A site that mixes exposed hydrophobic side chains with charged ones poses a double problem: a binder must cover the first without leaving the second short of water or partners. The site in this case lay on the helices and loops of a leucine-rich repeat protein kinase family protein from Abeliophyllum distichum.

Target sequence, possibly one domain of the protein: MEPQDWYRPLADVYSYGIVLMEILTRKKPTDDMFVGELTIRRWVFESFPDSIMDIVNVDVPRGEEENINARESCLKLLLGLALECTVDLPEERLDMEEVVVRLKKIKIEFLS

Starting 79-residue minibinder: DDDDEYELDADLSRNDDGELEITYEIENGDDVIVLKFRADKDGEISVVFVESDNDEEVVKEIVKAYKKFAKLLLIVFSN

All structures were computed, and each effect on binding was judged from a predicted interface rather than measured. Each mutant was made from the best design so far, and its mutations were kept only if it ranked higher. Residues belong to the binder unless marked as the target's.

## Mutant 1: L20->E + Y66->P

L20, on the second strand, grazed target V60. Y66, on the helix, lay against target L10 and hydrogen-bonded to the backbone of target W6. In a word, the predicted binding was worse. The mutant could not be placed reliably on the target. Proline cannot supply that hydrogen bond and tends to break helices, although the new charge at position 20 may also have mattered.

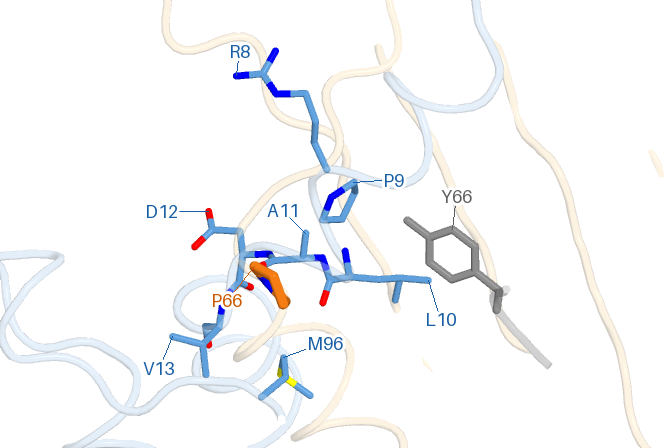
Y66->P laid onto the earlier pose near target P9, L10 and M96, with the old side chain gray, the new one orange and target residues blue. Dashes in these pictures mark polar contacts in a single prediction; the text goes by what most predictions agree on, which may be fewer bonds.

## Mutant 2: V76->F

V76, late in the helix, touched target L78 and made a backbone hydrogen bond to target R62. The mutant's predicted affinity stayed about level with that of the best design so far. Phenylalanine reached target C74, L78, I106 and K107, but the wider contact perhaps only offset the missing hydrogen bond.

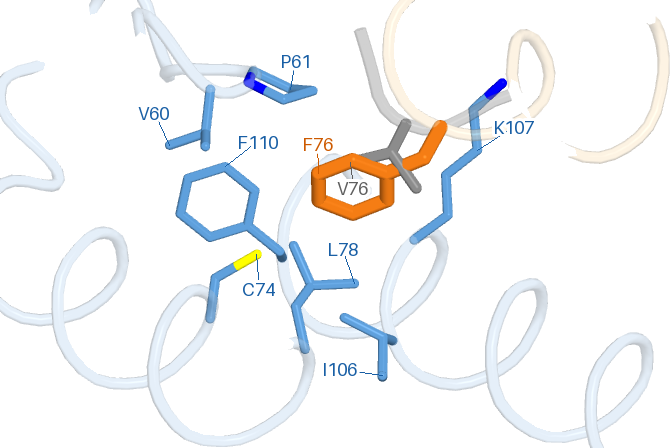
V76->F among target C74, L78, I106 and K107.

## Mutant 3: V58->I

V58, early in the helix, rested on target P3. The calculations indicated that the mutation was roughly neutral toward complex formation. Isoleucine met the same proline, so its extra carbon apparently found little more to cover. Elsewhere, F69 lost contact with target V19.

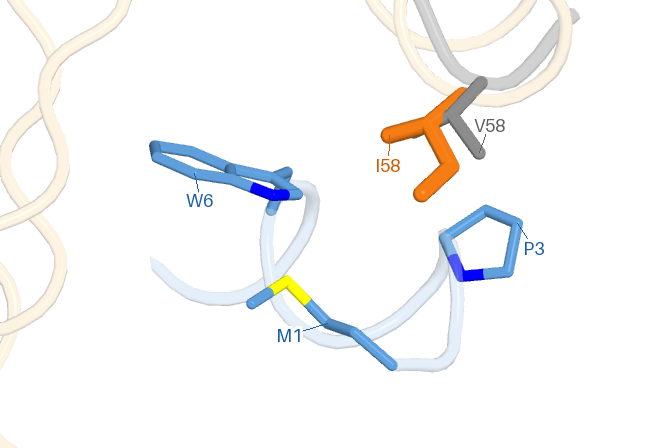
V58->I near target M1, P3 and W6, with the old binder laid onto the new pose.

## Mutant 4: R14->Y + E61->D

R14, on the first strand, touched target V60 but held its positive charge near target R62. The helix residue E61 lay against target Y7. Introducing the pair gave a predicted improvement in binding, and both mutations were carried forward.

Y14 lay against target D59, V60 and R62 and hydrogen-bonded to that arginine's backbone. D61 only brushed target Y7, while I62 gained a backbone hydrogen bond to it. Relief of charge repulsion was a plausible cause, but the shorter acid may also have let the helix settle.

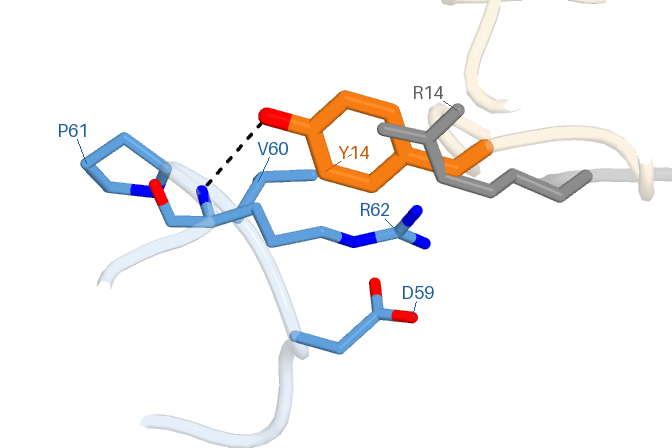
R14->Y beside target D59, V60, P61 and R62.

## Mutant 5: D9->L + L73->F

D9, on the first strand, formed a salt bridge with target K28 but sat near the like-charged target E22. L73, on the helix, touched target Y16, V19 and I23. With these mutations the modelled complex strengthened, and both were kept.

L9 still touched target K28, and F73 added target L20 to the old leucine's contacts. The ring probably filled this hydrophobic patch more fully, and removing an acid from beside another may have repaid the lost salt bridge. The two effects were not separated.

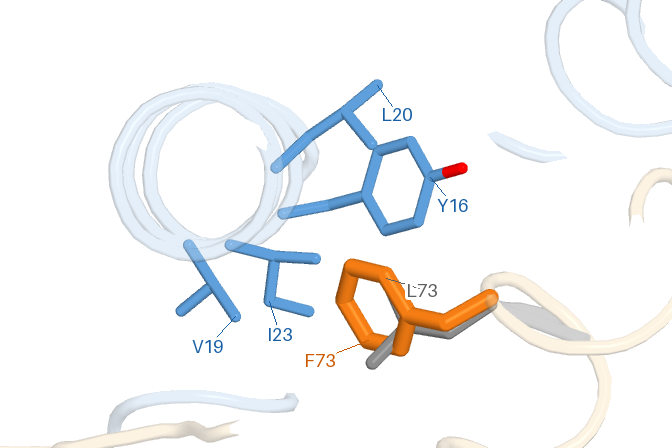
L73->F against target Y16, V19, L20 and I23.

## Mutant 6: L9->M + L20->I

L9 leaned on target K28, and L20 just reached target V60. Predicted affinity came out essentially flat. M9 kept the lysine contact and I20 met target V60 more fully. Elsewhere, S78 gained a hydrogen bond to target K107 and Y14 lost target D59. These conservative exchanges seemed to trade small gains for small losses.

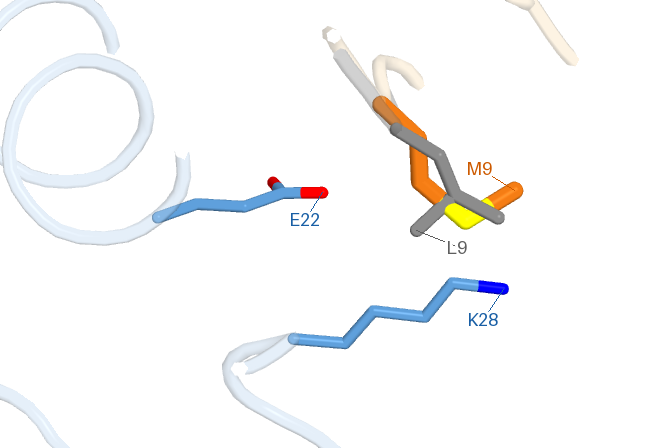
L9->M near target E22 and K28.

## Mutant 7: I33->M + F73->V

I33, on the third strand, touched target W6, while F73 covered target Y16, V19, L20 and I23. The prediction, in short, was far worse. M33 retained its contact, but V73 reached only target Y16 and V19. The binder shifted, and L12 lost its backbone hydrogen bond to target R26. Valine, small and poorly suited to helices, probably underfilled the patch, though methionine could not be cleared of blame.

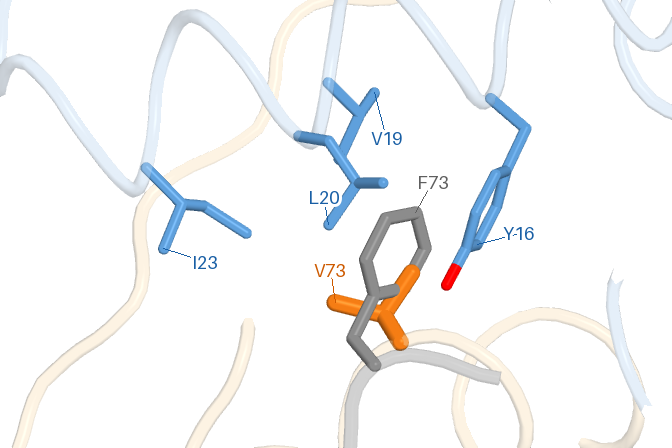
F73->V against target Y16, V19, L20 and I23.

## Mutant 8: Y14->N + N28->G

Y14 lay along target D59, V60 and R62, and N28, on the second strand, touched target W6. Computed affinity sank far below that of the best design so far. In a shifted pose, N14 hydrogen-bonded to target R26 instead, and G28 made no lasting contact. A new polar bond apparently could not replace the packing removed at both positions.

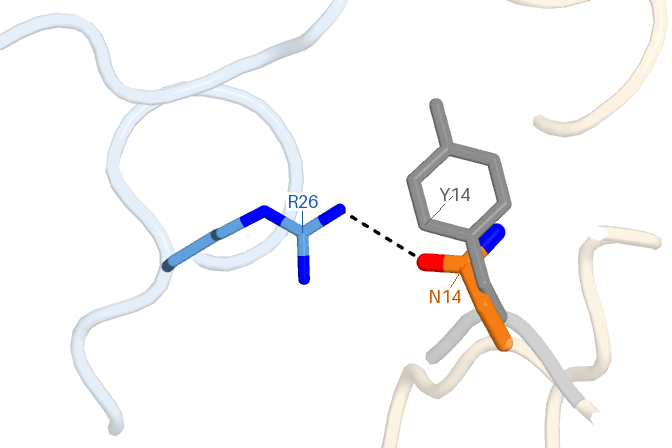
Y14->N near target R26, with the old binder laid onto the new pose.

## Mutant 9: Y14->W + F73->L

Y14 hydrogen-bonded to the backbone of target R62, and F73 sat in the patch containing target L20. The calculations indicated that the pair strongly disfavored complex formation. W14 lost the bond and merely skimmed target R26 and D59, while L73 fell short of target L20. Tryptophan may have fitted the loop poorly despite being aromatic, compounding the loss of the ring at position 73.

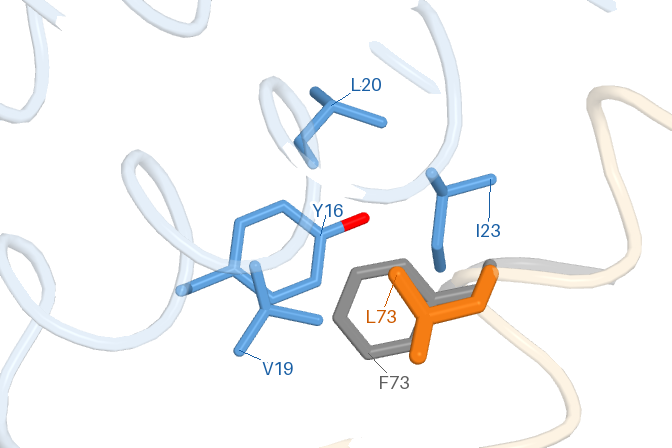
F73->L against target Y16, V19, L20 and I23.

## Mutant 10: D61->E + F73->W

D61 lightly touched target Y7, and F73 occupied the hydrophobic patch. Enlarging both brought a steep decline in predicted binding. No dependable pose emerged, so contacts could not explain it. Tryptophan may have been too bulky, and the longer acid may have added a cost.

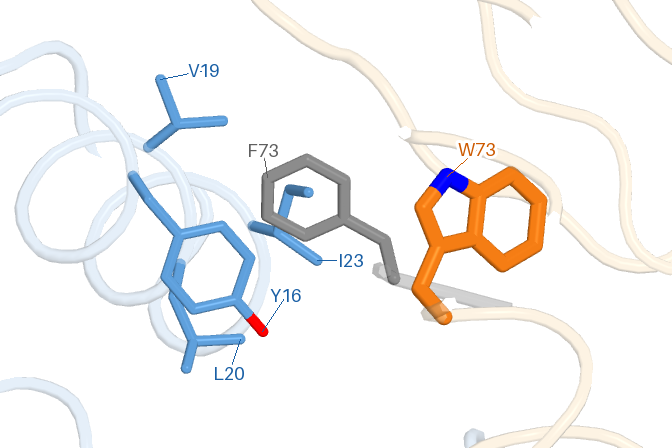
F73->W laid onto the earlier pose near target Y16, V19, L20 and I23.

## Mutant 11: A10->V + F77->L

A10, on the first strand, touched target I23 and made a backbone hydrogen bond to target E22. F77, at the helix end, met target V60, P61 and L78. Owing to the pair, the modelled complex weakened greatly. The binder moved, leaving V10 on target V19 and L77 in faint contact with target I23, and the backbone bond of L12 switched from target R26 to target K28. Added bulk on the strand, lost bulk on the helix, or both probably disturbed the alignment.

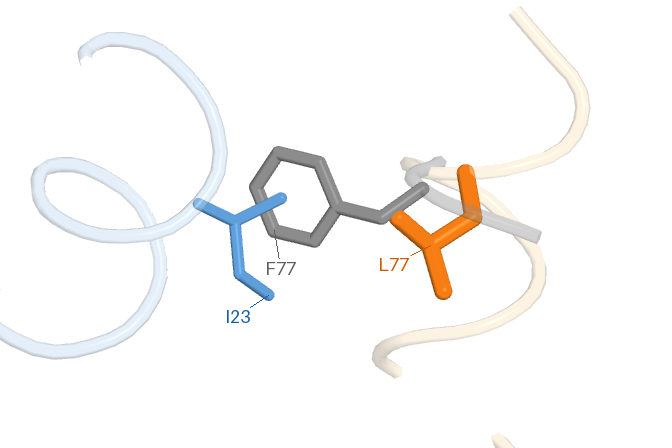
F77->L near target I23, with the old binder laid onto the new pose.

## Mutant 12: L8->P + A65->G

L8, on the first strand, contacted target P9 and V19, and the helical A65 rested on target Y7. Predicted affinity was sharply down. The pose changed, with P8 only grazing target E22 and K28, and G65 target Y7 and L10. Besides giving up packing, proline may have distorted the strand and glycine loosened the helix.

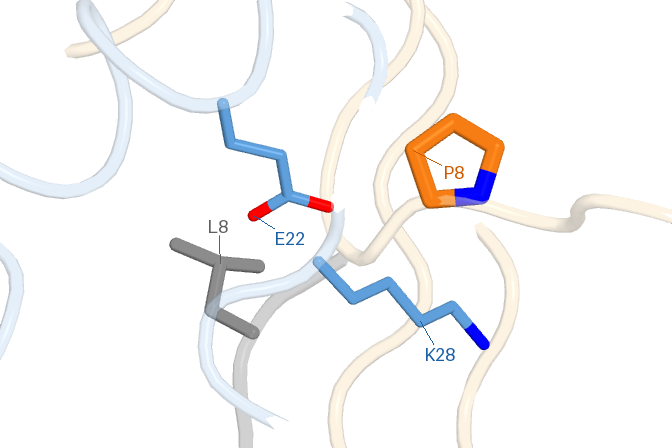
L8->P near target E22 and K28, with the old binder laid onto the new pose.

## Mutant 13: S78->G

S78, in the tail after the helix, had only marginal contact with target K107. The one-word prediction was better, and the mutation was carried forward.

G78 had no steady partner. Far away, Y6 and L9 gained contact with target P29 and E7 formed a salt bridge with target R8, while other contacts lapsed, including that of L9 with target K28. Glycine may have eased the end of the helix, but local contacts did not explain the gain.

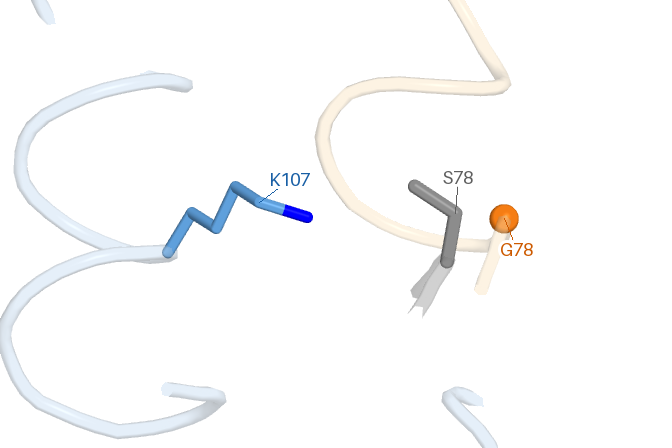
S78->G near target K107.

## Mutant 14: D61->E

D61 lay at the very edge of target Y7. The mutant's expected affinity fell below that of the best design so far. Glutamate touched the tyrosine just as lightly, so contacts gave no explanation. This isolated reversal did suggest that position 61 had contributed to the outcomes of mutants 4 and 10.

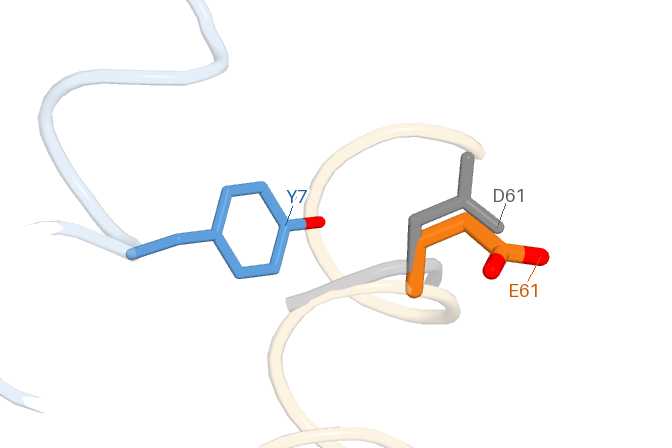
D61->E beside target Y7.

## Mutant 15: L72->M

L72, on the helix, lay against target Y16 and M96, with a backbone hydrogen bond to the tyrosine. By calculation, the mutation strongly disfavored complex formation. Methionine kept both neighbors and reached target V99 and V100, but the hydrogen bond disappeared. That loss, or the cost of ordering a more flexible chain, may have outweighed the added contact.

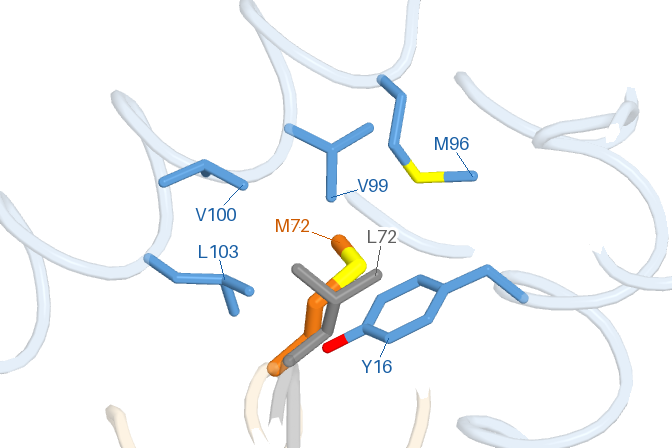
L72->M among target Y16, M96, V99, V100 and L103.

## Mutant 16: V59->Q

V59, on the helix, had no persistent contact with the target. Introducing glutamine produced a large decline in predicted binding. Q59 found no target partner either, yet Y6 left target I18 and P29, and E7 lost its salt bridge to target R8. The effect was presumably indirect, perhaps through the binder's own fold.

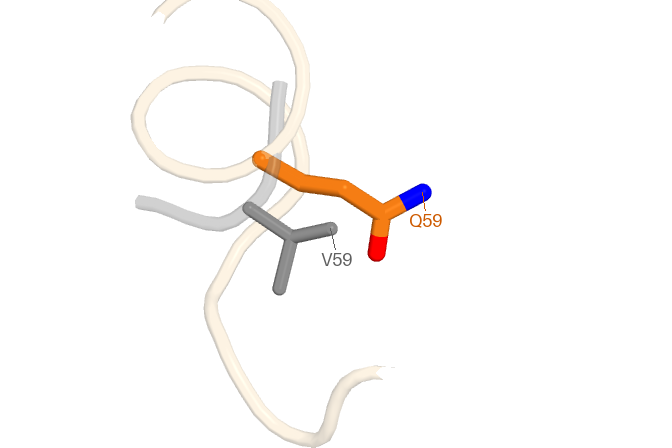
V59->Q, with no target residue near enough to be drawn.

## Mutant 17: L72->M + V76->F

L72 touched target Y16 and M96, and V76 now lay against target L78, L103 and L111. With both replaced, the computed complex became much weaker. M72 again lacked the backbone hydrogen bond, and F76 met target C74, L78, I106 and K107. Since L72->M alone had caused a large decline, it was the likely cause here, and phenylalanine did not rescue it.

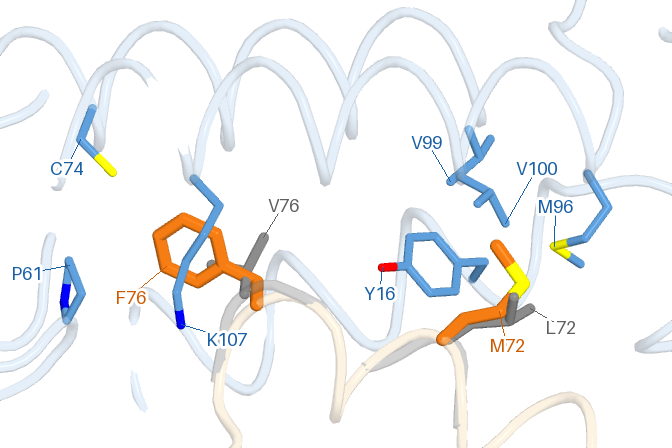
L72->M + V76->F near target Y16, C74, M96, V100 and K107.

## Mutant 18: A65->K

A65 set its methyl group against target Y7. Predicted affinity was down. Lysine left that contact and only brushed target D12 and S15, while the binder shifted and E7 lost its salt bridge to target R8. A long, charged side chain probably did not fit where the helix approached so closely.

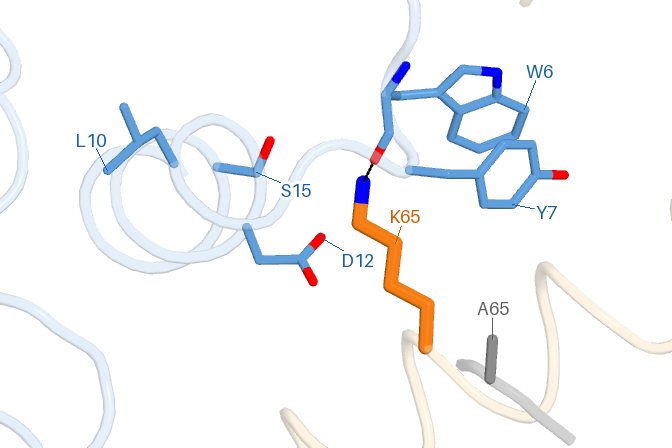
A65->K near target Y7, L10, D12 and S15.

## What the predictions favored

The best design overall was mutant 13, which carried D9->L + R14->Y + E61->D + L73->F + S78->G. It was predicted to bind far better than the start, with a confidently modelled interface.

Final sequence: DDDDEYELLADLSYNDDGELEITYEIENGDDVIVLKFRADKDGEISVVFVESDNDEEVVKDIVKAYKKFAKLFLIVFGN

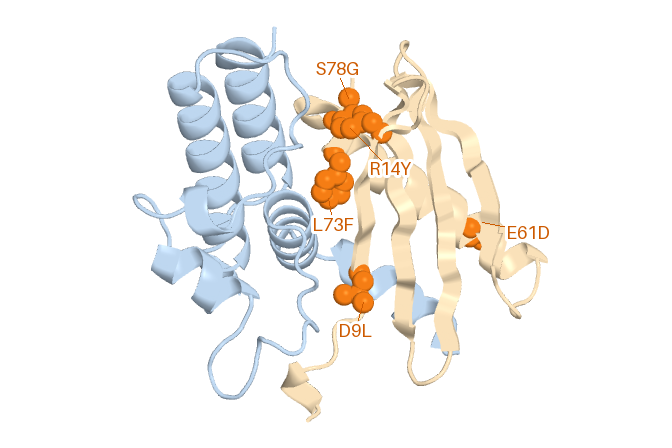
The final complex, with the target pale blue, the binder pale orange and the side chains that differ from the start as orange spheres.

The predictions favored a hydrophobic helix face of closely matched shape: phenylalanine at 73 against target Y16, V19 and I23, leucine at 72 beside target Y16 and M96, alanine at 65 on target Y7, and aromatic rings at 66 and 77. On the first strand they favored leucine at 8, a nonpolar residue at 9, alanine at 10 and tyrosine at 14, beside target R62. Many of these preferences rested on paired mutations. I26, N28, D31, I33 and I62 surrounded target W6, and F69 covered target L10 and Y16. Single mutations supported valine at 59, aspartate at 61 and glycine at 78, despite little or no target contact.

Positions 58 and 76 accepted larger hydrophobic residues without predicted gain. The predictions disfavored designs with like charges near target E22 or R62, proline within the strand or helix, lysine at 65, methionine at 72, or a smaller or larger replacement for F73.